Designing a Nanobody Against a DUF493 Domain Protein

A surface that mixes hydrophobic and acidic side chains poses a chemical problem: a binder must cover the greasy groups without stranding the carboxylates away from water or a polar partner. The site considered here, on a DUF493 domain-containing protein from Ignavibacteriota, was such a surface, built from helix, strand and loop. All structures and binding effects below are model predictions, not experimental findings.

Target sequence: MIIGEGNKKPNIEYPCKWTFKVIGNDLEKMIAAMEEVSTGFDYEITSSNISKKGNYFSMNLIVLLNSDTERISIYNLLSERPCIKYIL

Starting nanobody: QVQLVESGGGLVQAGDSLRLACAASGITSDISAIGWFRQAPGKEREYIARIIVEVDYKYYADSVKGRYTISRDNAKNTAYLQMNSLKPEDTANYYCAALVGSILWSRDDKYDYWGQGTQVTVSS

Structure prediction before any mutation:
Amino acid sequence: MIIGEGNKKPNIEYPCKWTFKVIGNDLEKMIAAMEEVSTGFDYEITSSNISKKGNYFSMNLIVLLNSDTERISIYNLLSERPCIKYIL
Amino acid sequence: QVQLVESGGGLVQAGDSLRLACAASGITSDISAIGWFRQAPGKEREYIARIIVEVDYKYYADSVKGRYTISRDNAKNTAYLQMNSLKPEDTANYYCAALVGSILWSRDDKYDYWGQGTQVTVSS
């Protein structure tokens, strides 16, 4: 008998609005990347804090998702973009 | 809460310039971005240019890059679209639209406020 009860994955109820916090160094390229990856979804891009002092911008990509597959796919596509440094 | 009125459309010849204006009224301090769109007869609405107000960053569709310039006059609550080297394929009804609050970018069909449009006709 295998006991794996502590390894349960979180349940996410779909459809849901998911927020990716996207951090990078080029606002124009970051917006283009987020728009390209989100084509076909109900999405919006909001400012979290547009800093004029730092080399980094922080934005939220909010996407209406129907599955974990969609969520993971968007994460992976965003992480492949050089202008995107972190996704939280 | 925000009302937008376009002006400056008309009939011009190919190669001419034209300047459109988008006058905003209401709670204009809440405007986060302004976009220009156009719709030619029998075609879907097409994004042309956007300006993110807080950082004054300007974005252009490839079809108009180098020919069009978006700008704002904060004192008049008015955005402008300067259109140079106009071509017959630029013939369309031109709309301005606004996003409010913290929203910087969204799908073309998700803009919060839209003007009624102004017609631009470019003869060959």

Residues are numbered sequentially along each chain, without an antibody numbering scheme. In the starting model, the binder's CDR2 loop and its neighbours touched the target's Leu27, Glu28 and Ile50, while CDR3 lay along the target from Asp42 to Ser47. Each trial was made on, and compared with, the best design so far.

Trial 1. CDR3 received tyrosine in place of both Trp105 and Ser106. The tryptophan had packed against the target's Ile31, Glu35, Tyr43 and Ile45, and the serine against Glu44. Predicted affinity went down. No reliable binding pose emerged, and the loss could not be assigned to either edit.

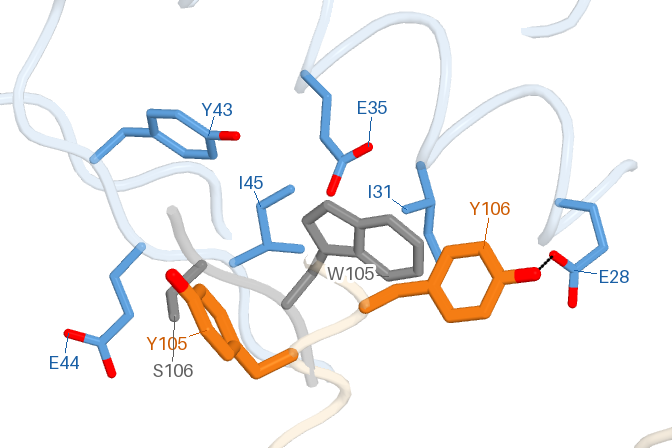
Tyrosines in place of Trp105 and Ser106 near target Ile31, Glu35 and Tyr43 to Ile45, with old side chains gray, new ones orange and target residues blue. Each close-up shows one of several predicted models, with close polar atoms joined by dashes; a bond that most other predictions lack is treated as absent in the text.

Trial 2. The edit was lysine in place of Arg107, a CDR3 residue resting on the target's Asp42 and Tyr43. Carrying it, the binder was predicted to attach less firmly. Its placement became uncertain. Since the positive charge was kept, arginine's broad, flat guanidinium group may have mattered.

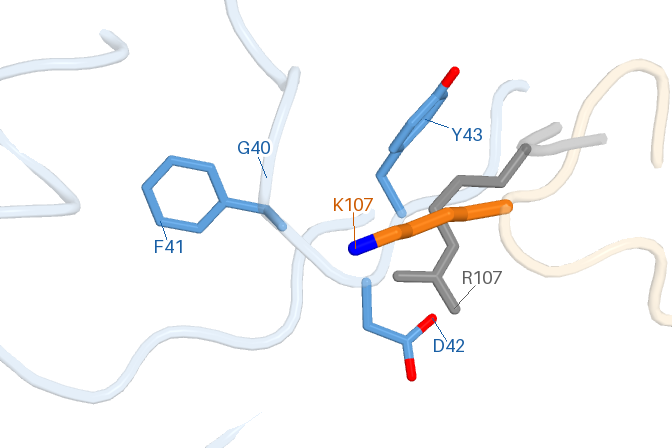
Lysine in place of Arg107, near target Phe41, Asp42 and Tyr43.

Trial 3. This trial put isoleucine in place of Ser106, which had touched the target's Glu44. With this edit introduced, binding was expected to weaken. The model settled on no clear pose. A branched hydrocarbon may have been too bulky or too nonpolar beside the carboxylate.

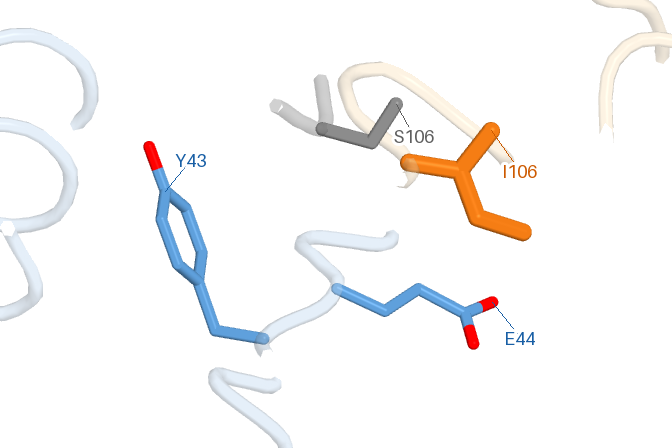
Isoleucine in place of Ser106, near target Tyr43 and Glu44.

Trial 4. CDR2 received tyrosine in place of Val55, which had packed against the target's Ile50. Predicted affinity went up. The tyrosine lay against the target's Leu27 instead. The binder's Ile52 also met target Ile31, and its Leu104 exchanged contact with target Thr46 for Met59. The ring probably extended hydrophobic coverage onto the helix. Tyr55 was carried forward.

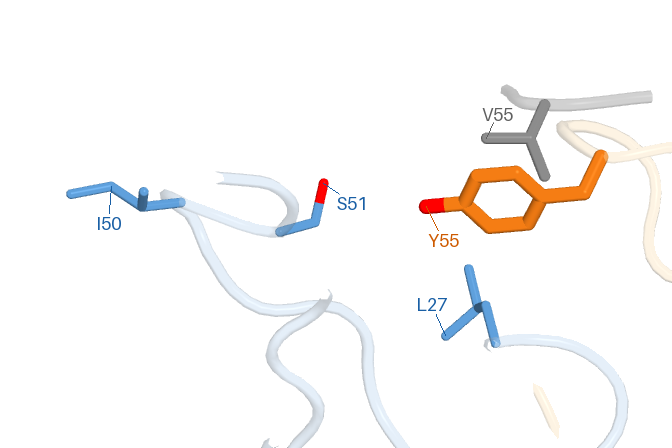
Tyrosine in place of Val55, near target Leu27 and Ile50.

Trial 5. The edits were methionine in place of Tyr55 and histidine in place of Tyr57. Both CDR2 tyrosines had touched the target's Leu27, and Tyr57 had also reached Glu28 and Ile31. This binder was predicted to attach much less firmly. No dependable pose was found. Together, a flexible chain and a more polar ring may have covered the helix poorly.

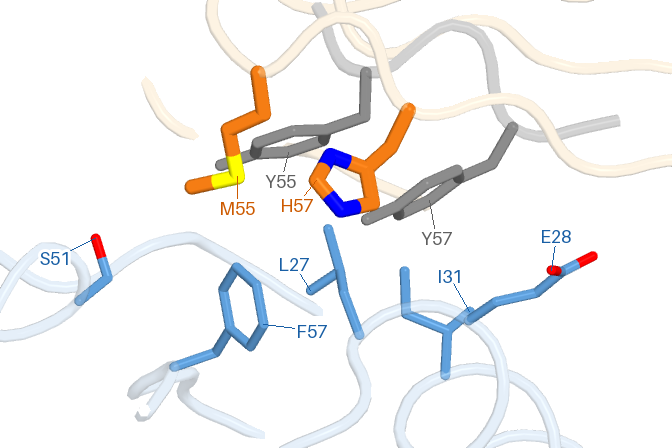
Methionine in place of Tyr55 and histidine in place of Tyr57, near target Leu27, Glu28 and Ile31.

Trial 6. CDR3 received lysine in place of Leu104, which had packed against the target's Ser47 and Met59 and made a backbone hydrogen bond with Ile45. Binding was expected to weaken greatly. The complex could not be modelled with confidence. Burying a charge in this largely nonpolar spot was probably costly.

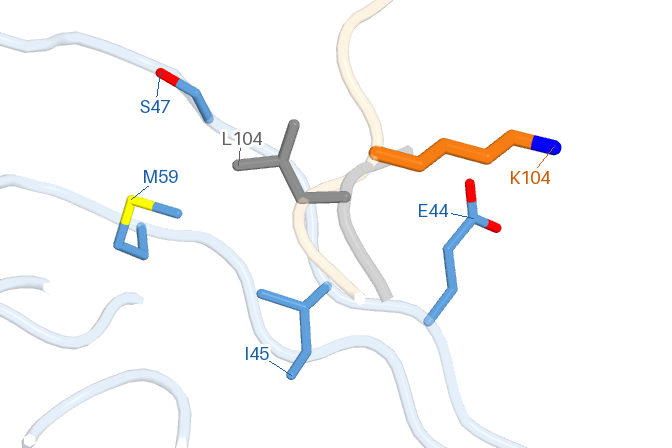
Lysine in place of Leu104, near target Ile45, Ser47 and Met59.

Trial 7. This trial combined arginine in place of Tyr57, which lay on the target's helix, with tryptophan in place of Leu104, which lay against its Ser47 and Met59. Predicted affinity fell steeply. With no trustworthy pose, charge near the helix and crowding near the strand both remained possible causes.

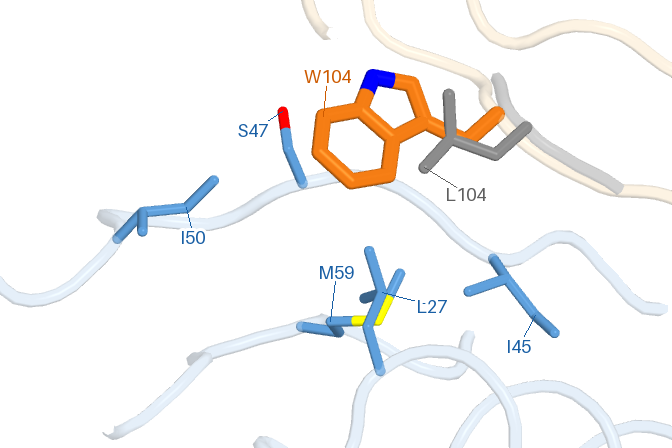
Tryptophan in place of Leu104, near target Ile45, Ser47 and Met59.

Trial 8. CDR3 received threonine in place of Ser102 and glutamate in place of Ser106. The former serine had made a backbone hydrogen bond with the target's Ser47, and the latter had touched Glu44. Carrying both edits, the binder was predicted to hold far less firmly. Its pose was unresolved. Repulsion between the new glutamate and Glu44 was plausible, though neither edit was tested alone.

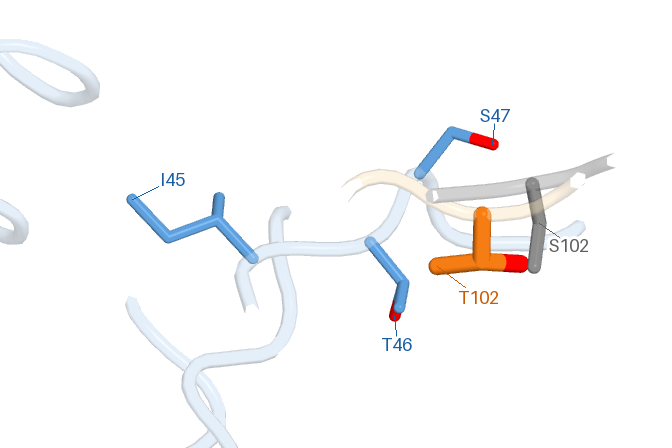
Threonine in place of Ser102, laid onto the earlier design's pose near target Ile45, Thr46 and Ser47.

Trial 9. The edits were serine in place of Leu104, the neighbour of the target's Ser47 and Met59, and tyrosine in place of Ser106, the neighbour of its Glu44. With these introduced, binding was expected to weaken sharply. No convincing pose resulted. Lost packing at the first position, added bulk at the second, or both could have been responsible.

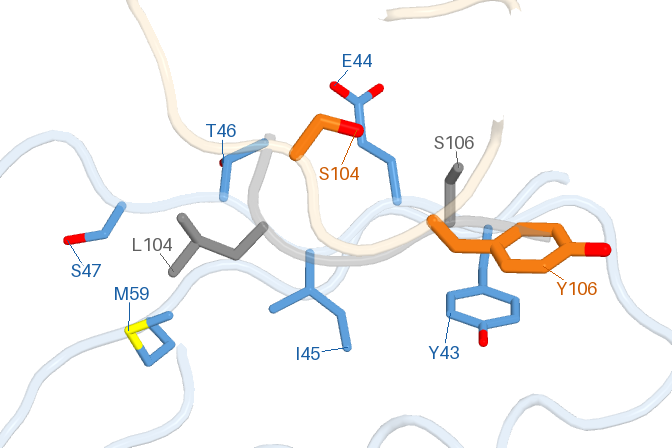
Serine in place of Leu104 and tyrosine in place of Ser106, near target Glu44, Ser47 and Met59.

Trial 10. CDR3 received lysine in place of Ile103, which had packed against the target's Glu44. Predicted affinity stayed about level. The lysine only grazed target Glu44, Ile45 and Thr46, forming no salt bridge. The binder's Leu104 regained target Thr46, while its Ser106 lost Glu44. These small changes may have cancelled, and the edit was not kept.

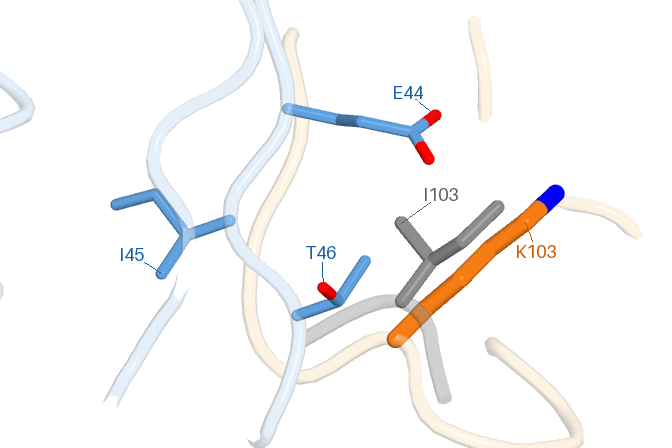
Lysine in place of Ile103, near target Glu44, Ile45 and Thr46.

Trial 11. The edit was tyrosine in place of Leu104, which had sat against the target's Ser47 and Met59. Carrying it, the binder was predicted to attach much less firmly. The model gave no secure placement. Taken with the other substitutions here, this suggested a space matched to leucine's size and nonpolar character.

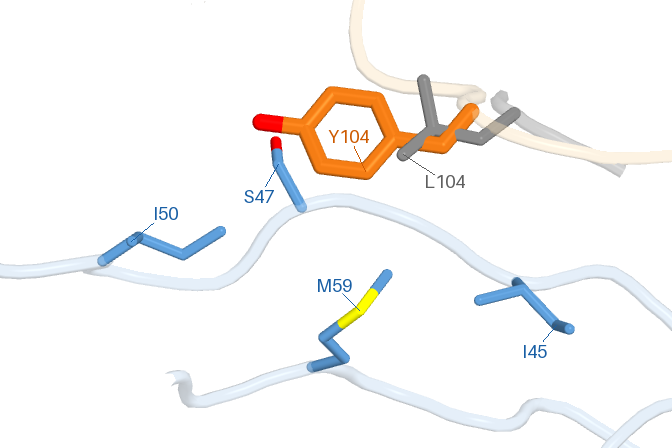
Tyrosine in place of Leu104, near target Ile45, Ser47 and Met59.

Trial 12. This trial put leucine in place of Ile103, the residue packed against the target's Glu44. Binding was expected to weaken greatly. No reliable pose remained. The contacts did not explain why an isomer fared so poorly where lysine had been tolerated.

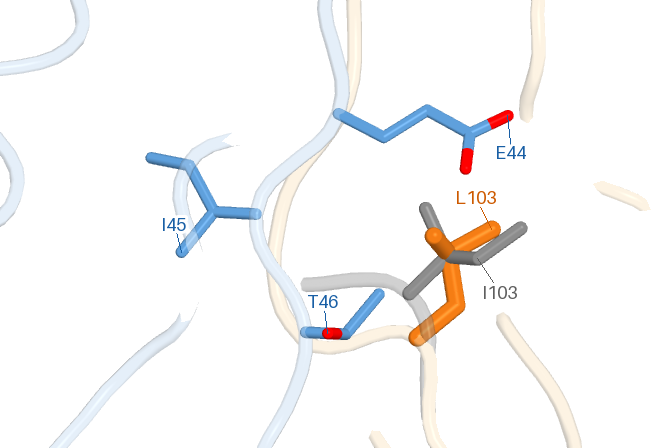
Leucine in place of Ile103, near target Glu44, Ile45 and Thr46.

Trial 13. CDR3 received isoleucine in place of Asp108, which had no steady contact with the target. Predicted affinity went down. The isoleucine made no steady contact either, but the pose shifted. The binder's Tyr47 and Arg50 formed a hydrogen bond and a salt bridge, respectively, with target Glu28, and its Ile52 moved from Ile31 to Leu27. Its Tyr59 lost contact with Ile31 and a hydrogen bond to the Glu28 backbone. The aspartate may have helped to shape the loop.

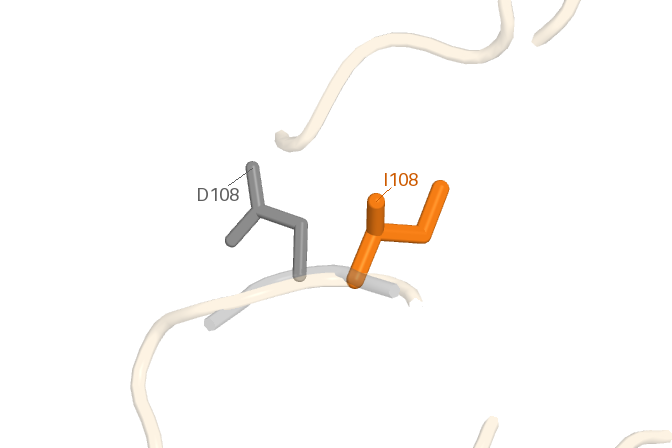
Isoleucine in place of Asp108, with the old binder laid onto the new pose and no target residue close enough to draw.

Trial 14. CDR2 received isoleucine in place of Tyr57, which had covered the target's Leu27, Glu28 and Ile31. Carrying this edit, the binder was predicted to attach more firmly. The isoleucine kept Leu27 and Glu28 but no longer reached Ile31. A compact nonpolar group perhaps fitted the helix better, although the contacts alone did not explain the gain. Ile57 was carried forward.

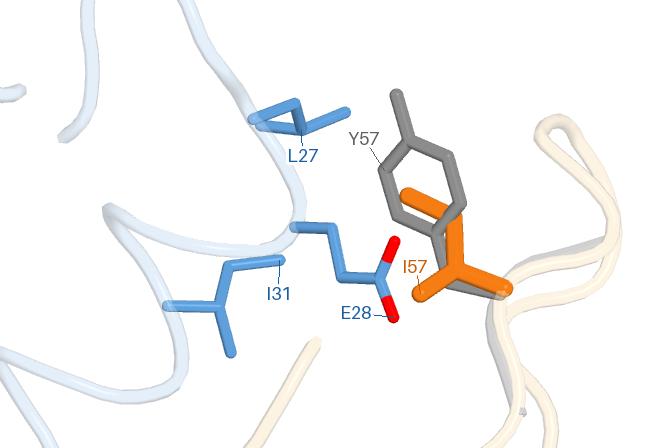
Isoleucine in place of Tyr57, near target Leu27, Glu28 and Ile31.

Trial 15. The edits were valine in place of Leu104, which had touched the target's Ser47 and Met59, and lysine in place of Arg107, which then rested on Tyr43. With both introduced, binding was expected to weaken. The valine kept the backbone bond to target Ile45 and packed on that residue, but lost Ser47 and Met59. The lysine touched Tyr43 and bonded to it through the backbone. Valine may have been too short, but lysine had already been unfavorable alone.

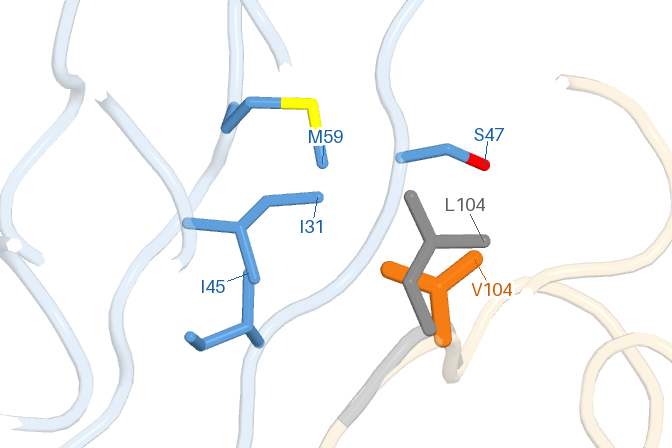
Valine in place of Leu104, near target Ile45, Ser47 and Met59.

Trial 16. CDR3 received valine in place of Ile103 and serine in place of Trp105. The isoleucine had touched the target's Glu44. The tryptophan had packed against Ile31, Glu35, Tyr43 and Ile45, with hydrogen bonds to Tyr43 and the Ile45 backbone. Predicted affinity went up. Valine kept the Glu44 contact, while serine gave up Ile31, kept those hydrogen bonds and added one to Glu35. The binder's Arg50 formed a salt bridge with Glu35, and the backbones of its Ser106 and Arg107 bonded to Tyr43, although its Tyr59 left Glu28 and Ile31. Smaller side chains may have let the loop settle closer and opened Glu35 to polar partners. Neither edit could be credited alone, and both were carried forward.

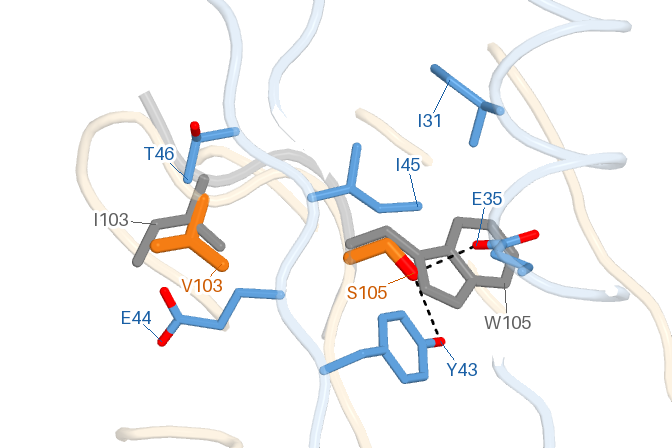
Valine in place of Ile103 and serine in place of Trp105, near target Glu35, Tyr43, Glu44 and Ile45.

Trial 17. The edits were threonine in place of Ser102, whose backbone had bonded to the target's Ser47, and asparagine in place of Arg107, which by then had a salt bridge to Asp42 and a backbone bond to Tyr43. Carrying them, the binder was predicted to attach far less firmly. Threonine hydrogen-bonded to target Glu44 instead of Ser47, and asparagine made no steady contact. The binder's Ser105 lost its bond to Tyr43, while Ser106 gained one to that residue's backbone. Both ends of the bound CDR3 segment had apparently lost their anchors, though the edits' shares were unknown.

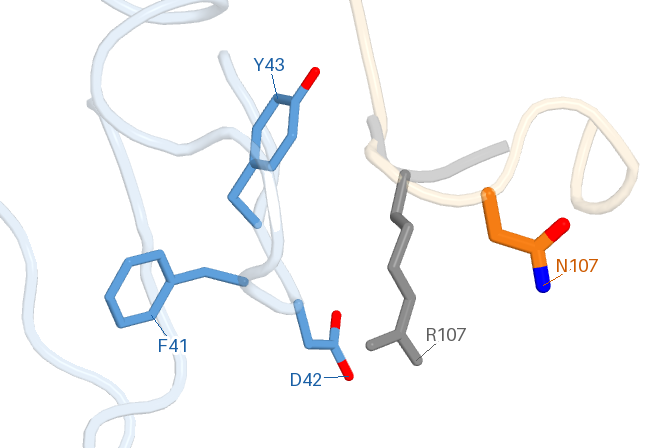
Asparagine in place of Arg107, near target Phe41, Asp42 and Tyr43.

The best design overall came from trial 16 and differed from the start by Tyr55, Ile57, Val103 and Ser105. Its predicted binding was far better than that of the starting nanobody, although the modelled interface was only moderately certain.

Final nanobody: QVQLVESGGGLVQAGDSLRLACAASGITSDISAIGWFRQAPGKEREYIARIIVEYDIKYYADSVKGRYTISRDNAKNTAYLQMNSLKPEDTANYYCAALVGSVLSSRDDKYDYWGQGTQVTVSS

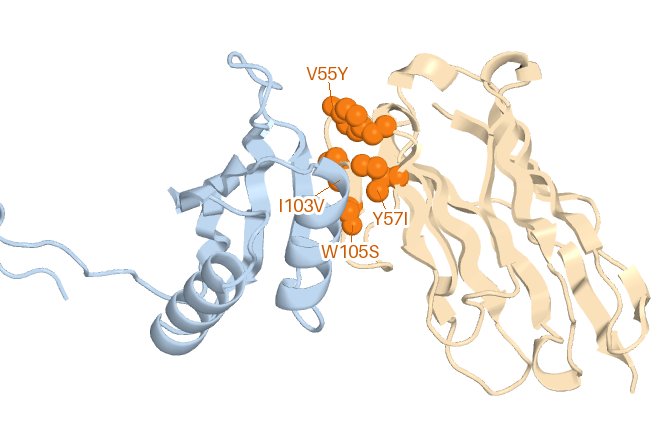
The final complex, with the target pale blue, the binder pale orange and side chains that differ from the start as orange spheres.

For this target, the predictions favored a CDR3 that paired its backbone with the strand at Tyr43, Ile45 and Ser47. Along that loop, they favored serine at binder positions 102 and 106, leucine at 104, and valine at 103 together with serine at 105. The target's acidic groups took polar partners: the binder's Arg107 and Lys110 at Asp42, and its Arg50 and Ser105 at Glu35. The helix was best covered by Tyr55 and Ile57 at target Leu27, with Ile52 at Ile31. The predictions argued against replacing the binder's Leu104 or Arg107, placing bulk or negative charge at 106, and using leucine at 103 or isoleucine at 108.